Mutating a minibinder against a DUF1878 family protein from Bacillaceae

Target sequence: MEKLKVNAMEGNSSMDEFIGRIEKIEYYQTLLLKMVEEDHMPFYQMVIKEQLSKEDVDEILSICEKLSIKLEEQKAEGLLVFTPLLIEFSKTIQFKMNVKDTVTAMLKQQMYTPLMEEFMKLLK

Starting binder sequence: MSKRYRILRALIFQQLREARDLLAEVEAARGRSGSEEEREMLEKMIRRLRESIAFLEKLLRIVEERAARE

Predicted structure:
Amino acid sequence: MEKLKVNAMEGNSSMDEFIGRIEKIEYYQTLLLKMVEEDHMPFYQMVIKEQLSKEDVDEILSICEKLSIKLEEQKAEGLLVFTPLLIEFSKTIQFKMNVKDTVTAMLKQQMYTPLMEEFMKLLK
Amino acid sequence: MSKRYRILRALIFQQLREARDLLAEVEAARGRSGSEEEREMLEKMIRRLRESIAFLEKLLRIVEERAARE
């Protein structure tokens, strides 16, 4: 029973696999163009090297946007330590990329700098 | 050649290799397909891949030209 299900899904996944690979190539060509136009884009380099999809990256950027807003709110409230934000970030990305390497790459590429600076303090 | 251009060249070449390999796979699947609907989908994929290959080849030329100037 399960073997037949797997075979049927593998047949459908052959066309889905082609589409996914094409979409990844097309995504990576947009990143490569940016990297040719501008220096110091280690986050995009990491995305390609780790084979992350556009959807994976969108999820990472979305959590960074959410946590950046929380960071500014918590600073305005007088908080000084932001460990729970780092934990939430880490839970989102830990199975996709190394947390410290990602923070380092995003800092160098000037992405979400206030948030990544606070994360770097905690990861040292 | 600078480290930046070595990395860019390697990444572009990696994507060219993947795109060319995938093109061959999709072309083979088109040749085996008995469904006209499936063949039309595969033909659209082939066009997309050829466009990506042409784009990546142009990027590679640009990187090589800039590397030669540095």

All structures and effects here come from comparing computed predictions of the interface, not from measurement.

Q: What happens with E38D and M45Q, both in the binder's second helix?

A: The pair is predicted to be tolerated, but is not kept. Met45 lies against target Met15, Phe18, Ile19 and Ile22, while polar Gln45 retains only Ile22. Shortening Glu38 loosens its contact with target Met15. Binder Leu11 gains target Ile48, which may offset these losses.

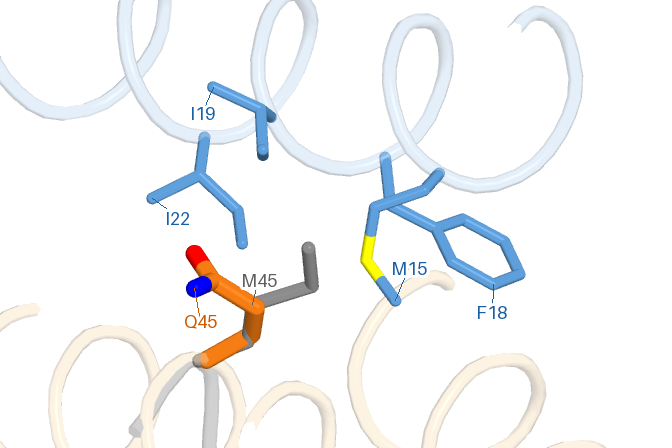
M45Q beside target Met15, Phe18, Ile19 and Ile22, with the old side chain gray, the new one orange and target residues blue. Only one of the repeated predictions is pictured each time, with dashes for its possible hydrogen bonds; the text goes by what most predictions agree on, which may be fewer bonds.

Q: How does I62T, late in the second helix, compare?

A: It is favored by the calculation and becomes the working design. Isoleucine and the smaller, more polar threonine both only graze target Val36, so the contacts do not explain the gain.

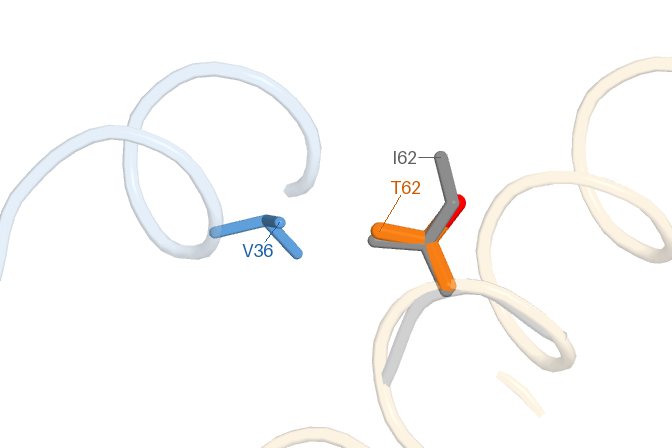
I62T near target Val36.

Q: What do F55I and L59F do in the same helix?

A: They are predicted to destabilize the complex and are dropped. Phe55 covers target Gln29 and Leu33, but Ile55 reaches only Gln29. Phe59 keeps leucine's contacts with target Leu32 and Leu33, trading Val36 for Gln29. The original pair probably fits this largely hydrophobic stretch better.

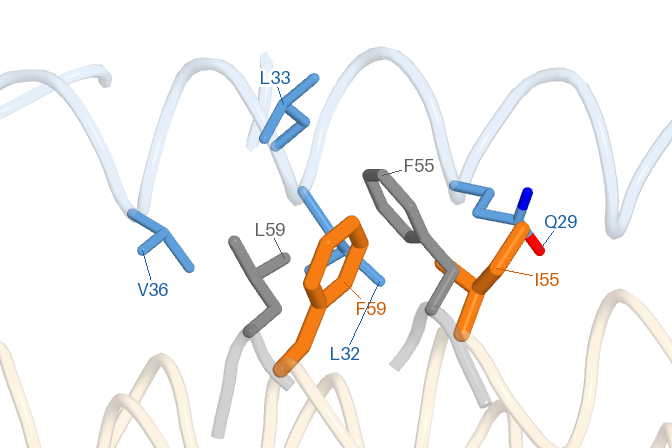
L59F and F55I with target Gln29, Leu32, Leu33 and Val36.

Q: And L22A with E25A, in the first helix?

A: The score is about level, so the working design stays. Ala22 gives up leucine's close fit with target Phe18, Arg21 and Ile22. Ala25 still meets Phe18 but loses glutamate's salt bridge to Arg21. New contacts, binder Gln15 with target Leu32 and binder Val63 with target Val36, may compensate.

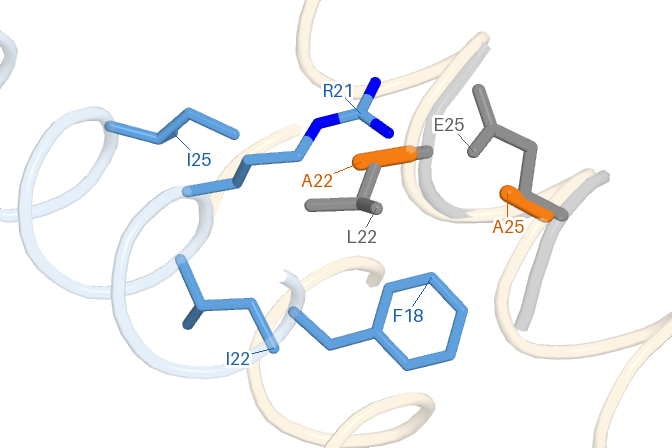
L22A and E25A with target Phe18, Arg21, Ile22 and Ile25.

Q: What is the effect of G31A, near the end of the first helix?

A: It is predicted to be neutral and is not adopted. Alanine generally suits a helix better than glycine, but neither engages the target consistently here.

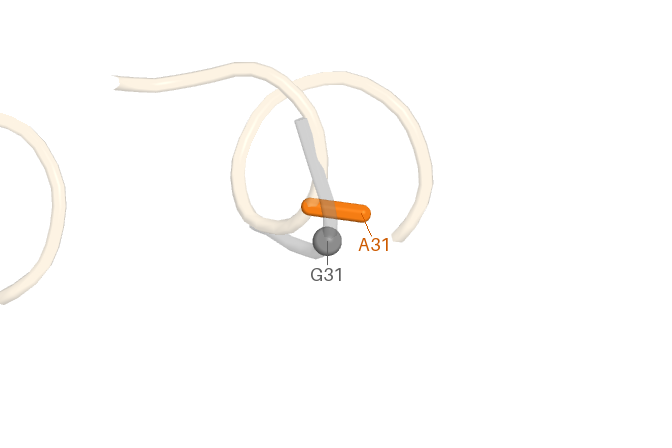
G31A, with no target residue close enough to draw.

Q: How does M45L fare on its own?

A: It is tolerated in the prediction, leaving the working design unchanged. Leucine keeps target Ile19 and Ile22 but lacks methionine's reach to Met15 and Phe18, and binder Glu38 also leaves Met15. That extra coverage appears dispensable.

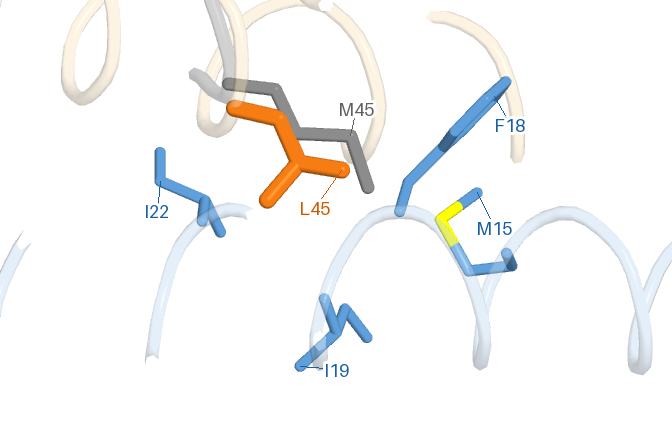
M45L with target Met15, Phe18, Ile19 and Ile22.

Q: What comes of E25L and L56F, one in each helix?

A: They are predicted to stabilize the complex, and both join the working design. Leu25 forfeits the salt bridge to target Arg21 but offers a hydrophobic partner to Phe18. Where Leu56 meets target Gln29, the larger Phe56 spans Ile25 as well. Nearby, binder Val63 gains target Val36, while binder Ala19 and Leu59 lose target Ile25 and Leu33, respectively. Better nonpolar burial is plausible, though neither mutation is tested alone.

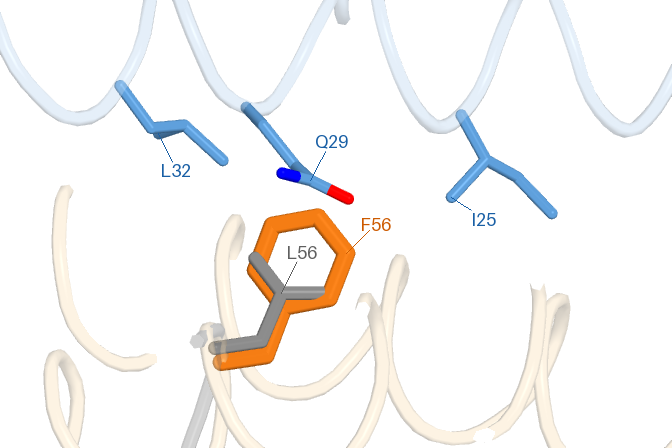
L56F with target Ile25, Gln29 and Leu32.

Q: What if M45L is combined with V26F in the first helix?

A: The result is superior by the score and becomes the working design. Val26 touches only target Phe18, whereas Phe26 extends to Met9 and Ile22, and Leu45 retains just Ile22. Binder Glu38 and Met41 now meet Val6 in the target's N-terminal loop, and Glu38 leaves target Met15 and hydrogen-bonds to the backbone of Asn7. Binder Leu22 and Ala29 lose target Ile22 and Phe18, respectively. Since M45L alone is neutral in an earlier design, the ring linking target helix and loop is the likelier contributor.

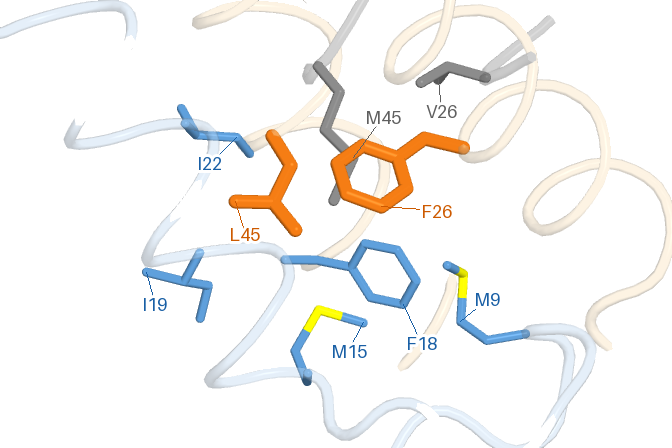
M45L and V26F with target Met9, Met15, Phe18, Ile19 and Ile22.

Q: How does the calculation treat E18N, in the first helix, with F56D?

A: It disfavors them, and both are discarded. Asn18 loses glutamate's salt bridge to target Arg21 and only skims Ile25. Asp56 hydrogen-bonds to target Gln29, as does the backbone of binder Ser52, but the ring's contact with Ile25 is gone. These polar gains seem not to repay the lost charge pairing and hydrophobic cover.

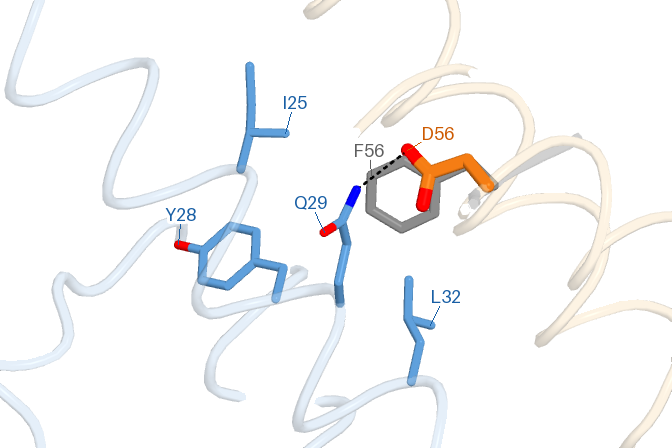
F56D with target Ile25, Tyr28, Gln29 and Leu32.

Q: What about F56T with V63W, later in the second helix?

A: The pair is predicted to be severely damaging and is rejected. Thr56 leaves target Ile25 and scarcely reaches Gln29, while Trp63 meets target Val36 as valine does. Binder Arg4 loses its hydrogen bond to Val36, and at target Leu32 binder Gln15 replaces Leu11. Binder Ala19 regains target Ile25. A gap at position 56, crowding at 63, or both could be responsible.

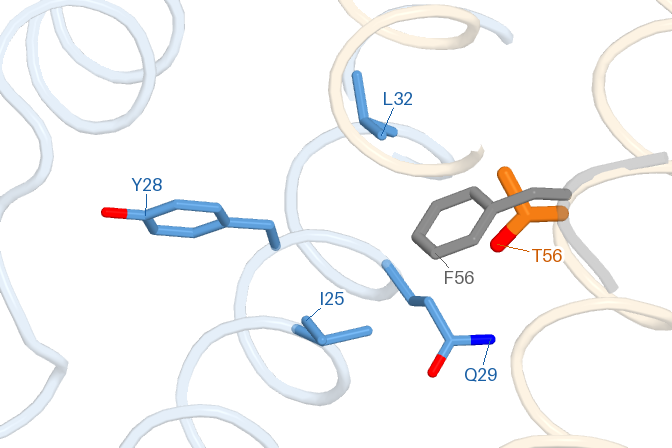
F56T with target Ile25, Tyr28, Gln29 and Leu32.

Q: Does R32K, at the end of the first helix, change the picture?

A: Hardly: it is predicted to be tolerated and is not kept. Arginine hydrogen-bonds to the backbone of target Ala8, which lysine merely brushes. This peripheral bond seems to count for little.

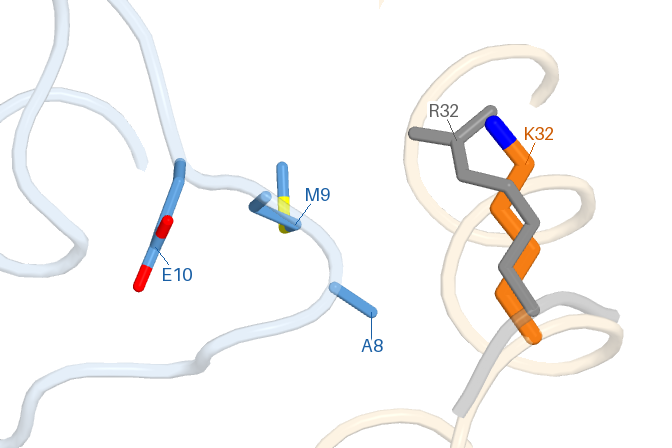
R32K near target Ala8, Met9 and Glu10.

Q: What follows from R48H and L49A, midway along the second helix?

A: The calculation shows no clear preference, so the working design stands. His48 replaces arginine's salt bridge to target Glu26 with a hydrogen bond and also contacts Ile22, from which Ala49 largely withdraws. Binder Glu38 and Met41 release the target's loop, while binder Glu38 and Leu42 gain target Met15 and binder Leu22 regains Ile22. The exchanges may cancel.

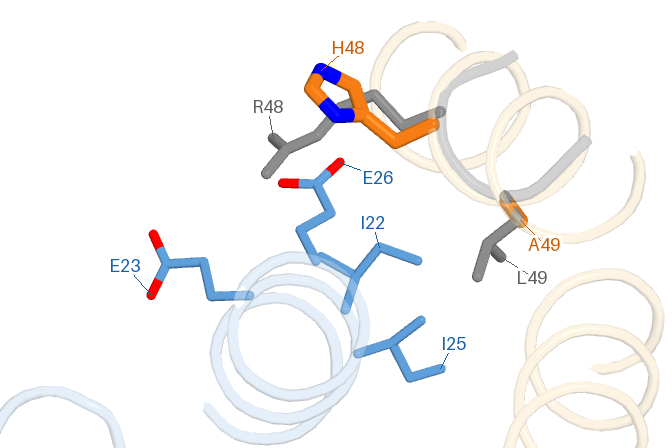
R48H and L49A with target Ile22, Glu23, Ile25 and Glu26.

Q: Where do R4S and E18L, both in the first helix, lead?

A: To a design far inferior by the score, which is set aside. Arg4 hydrogen-bonds to the backbones of target Met35, Val36 and Glu38 and forms a salt bridge with Asp39. Short, uncharged serine keeps none of this. Leu18 also loses the salt bridge to target Arg21 and most contact with Ile25, so this step cannot apportion the cost.

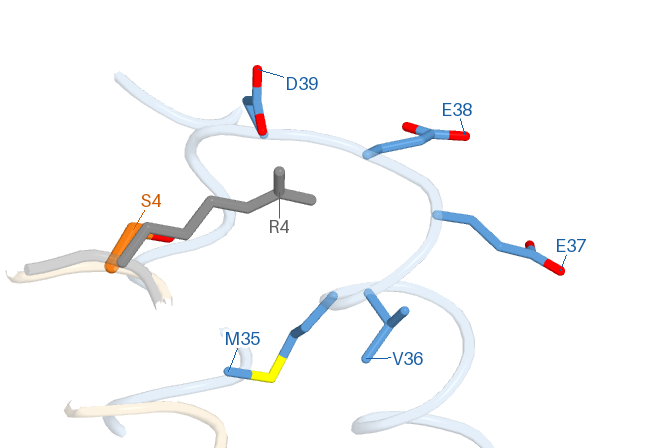
R4S with target Met35, Val36, Glu37, Glu38 and Asp39.

Q: How do R32D and L45F perform together?

A: They are neutral by the score and are not adopted. Asp32 loses the bond to target Ala8, while Phe45 adds target Met15 and Ile19 to leucine's Ile22. Binder Glu38 loses its bond to target Asn7, and binder Met41 leaves target Val6. Position 45 appears to accept varied side chains.

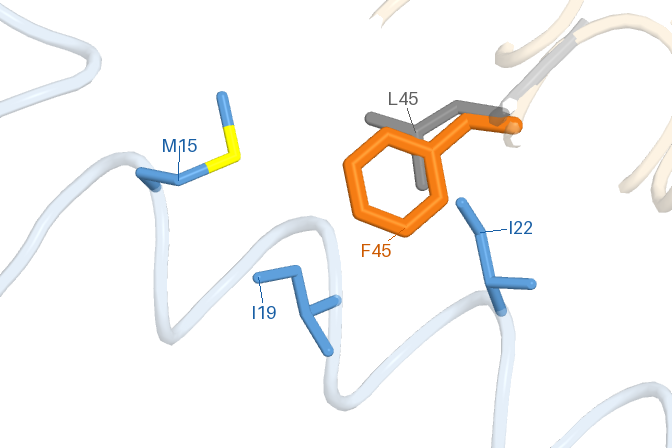
L45F with target Met15, Ile19 and Ile22.

Q: What does R4Q do by itself?

A: It is predicted to destabilize the complex greatly, so Arg4 stays. Glutamine sits only loosely by target Met35, Glu38, Asp39 and His40, without the backbone hydrogen bonds or salt bridge. Here the loss belongs to position 4 alone. Polarity seems insufficient: arginine's length and positive guanidinium group probably suit the exposed carbonyls and acidic residue where this target helix ends.

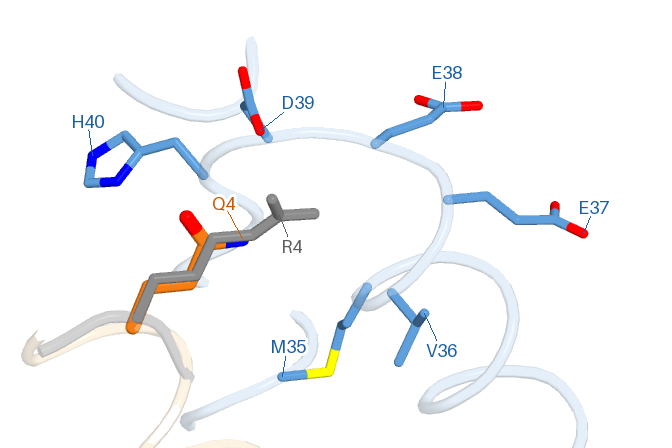
R4Q with target Met35, Val36, Glu37, Glu38, Asp39 and His40.

Q: And S33A, in the loop between the binder's helices?

A: The calculation is indifferent, and Ser33 remains. Serine has only a glancing contact with target Ala8, so little is lost when alanine makes none.

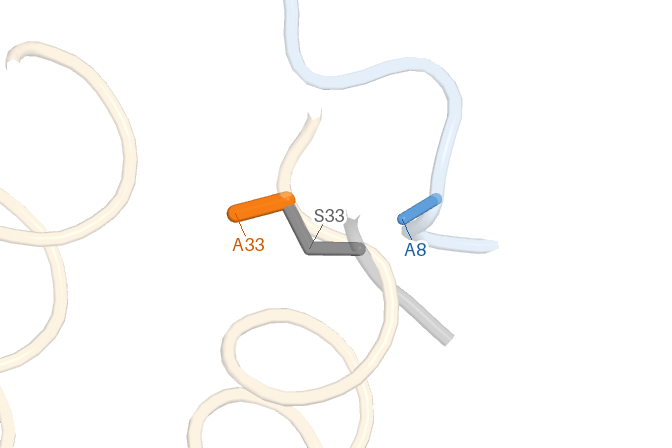
S33A near target Ala8.

Q: What results from F26R with S52W, in the middle of the second helix?

A: They are disfavored by the calculation and are not retained. Arg26 keeps target Phe18 but loses Met9 and Ile22. Trp52 hydrogen-bonds to target Gln29, like serine, and adds Ile22, Ile25 and Glu26. Meanwhile binder Glu38 releases target Val6 and Asn7, and binder Leu59 leaves target Leu32. A charge in the hydrophobic patch, or tryptophan's bulk, may outweigh the added contacts.

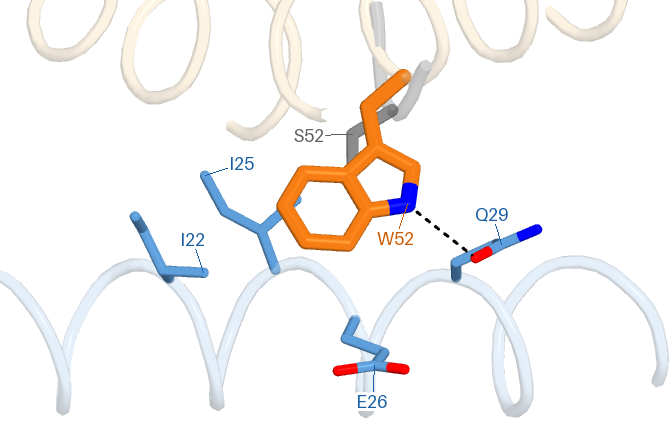
S52W with target Ile22, Ile25, Glu26 and Gln29.

Q: How does the complex respond to L8F in the first helix and L42N in the second?

A: The prediction is that they are highly damaging, and they are dropped. Phe8 meets target Met35 and Val36, just as leucine does. Polar Asn42 loses leucine's contact with target Val6, and binder Glu38 and Met41 let go of that loop too. Step 12 loses those Glu38 and Met41 contacts at no net cost, so the missing hydrophobic side chain at 42, or a poor fit at 8, may matter more.

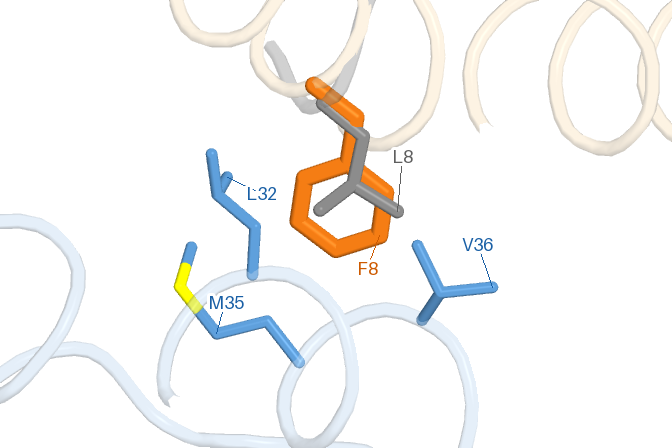
L8F with target Leu32, Met35 and Val36.

Q: What does L25W bring to the first helix?

A: It is predicted to be tolerated, with no gain, so Leu25 stays. Both side chains rest against target Phe18, and the larger ring finds no further partner.

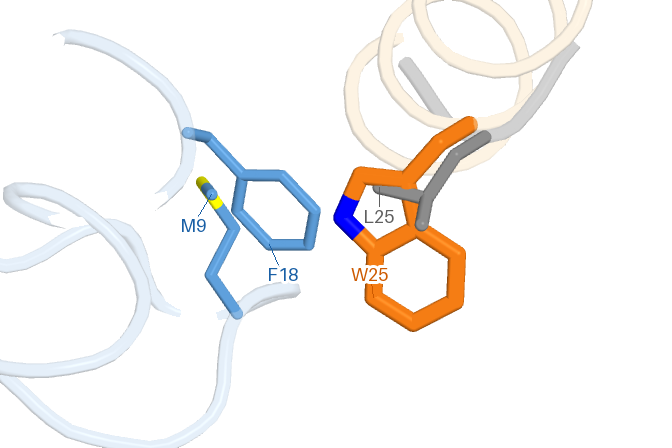
L25W with target Met9 and Phe18.

The best design overall comes from step 8 and carries E25L, V26F, M45L, L56F and I62T. It is far superior to the start by the score, and its interface is predicted with confidence.

Final binder sequence: MSKRYRILRALIFQQLREARDLLALFEAARGRSGSEEEREMLEKLIRRLRESIAFFEKLLRTVEERAARE

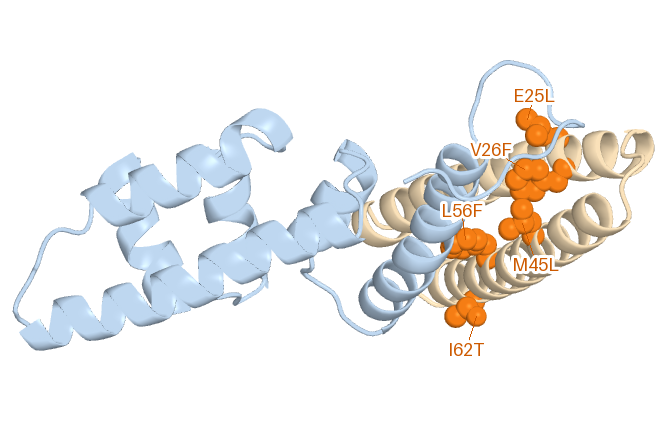
The final complex, with the target pale blue, the binder pale orange and side chains that differ from the start as orange spheres.

What this target wants from a binder, as far as the predictions go, is most clearly an arginine at position 4, bonding to the target backbone at Met35, Val36 and Glu38 and pairing with Asp39. They also favor aromatic rings on the target's hydrophobic surface: binder Phe26 against target Met9, Phe18 and Ile22, and binder Phe56 against target Ile25 and Gln29. Binder Leu8, Glu18, Leu42, Phe55 and Leu59 look worth preserving, although the evidence for these and both rings comes from paired mutations. Threonine is favored over isoleucine at 62, for no evident reason.

Binder positions 25, 31, 32, 33 and 45 appear permissive. The predictions argue against removing the arginine at 4 and, less directly, against polar or charged side chains at 26, 42 and 56. Extra bulk at 8, 52, 59 or 63 appears only in disfavored designs, so larger side chains seem best reserved for places where uncovered hydrophobic target surface lies within reach.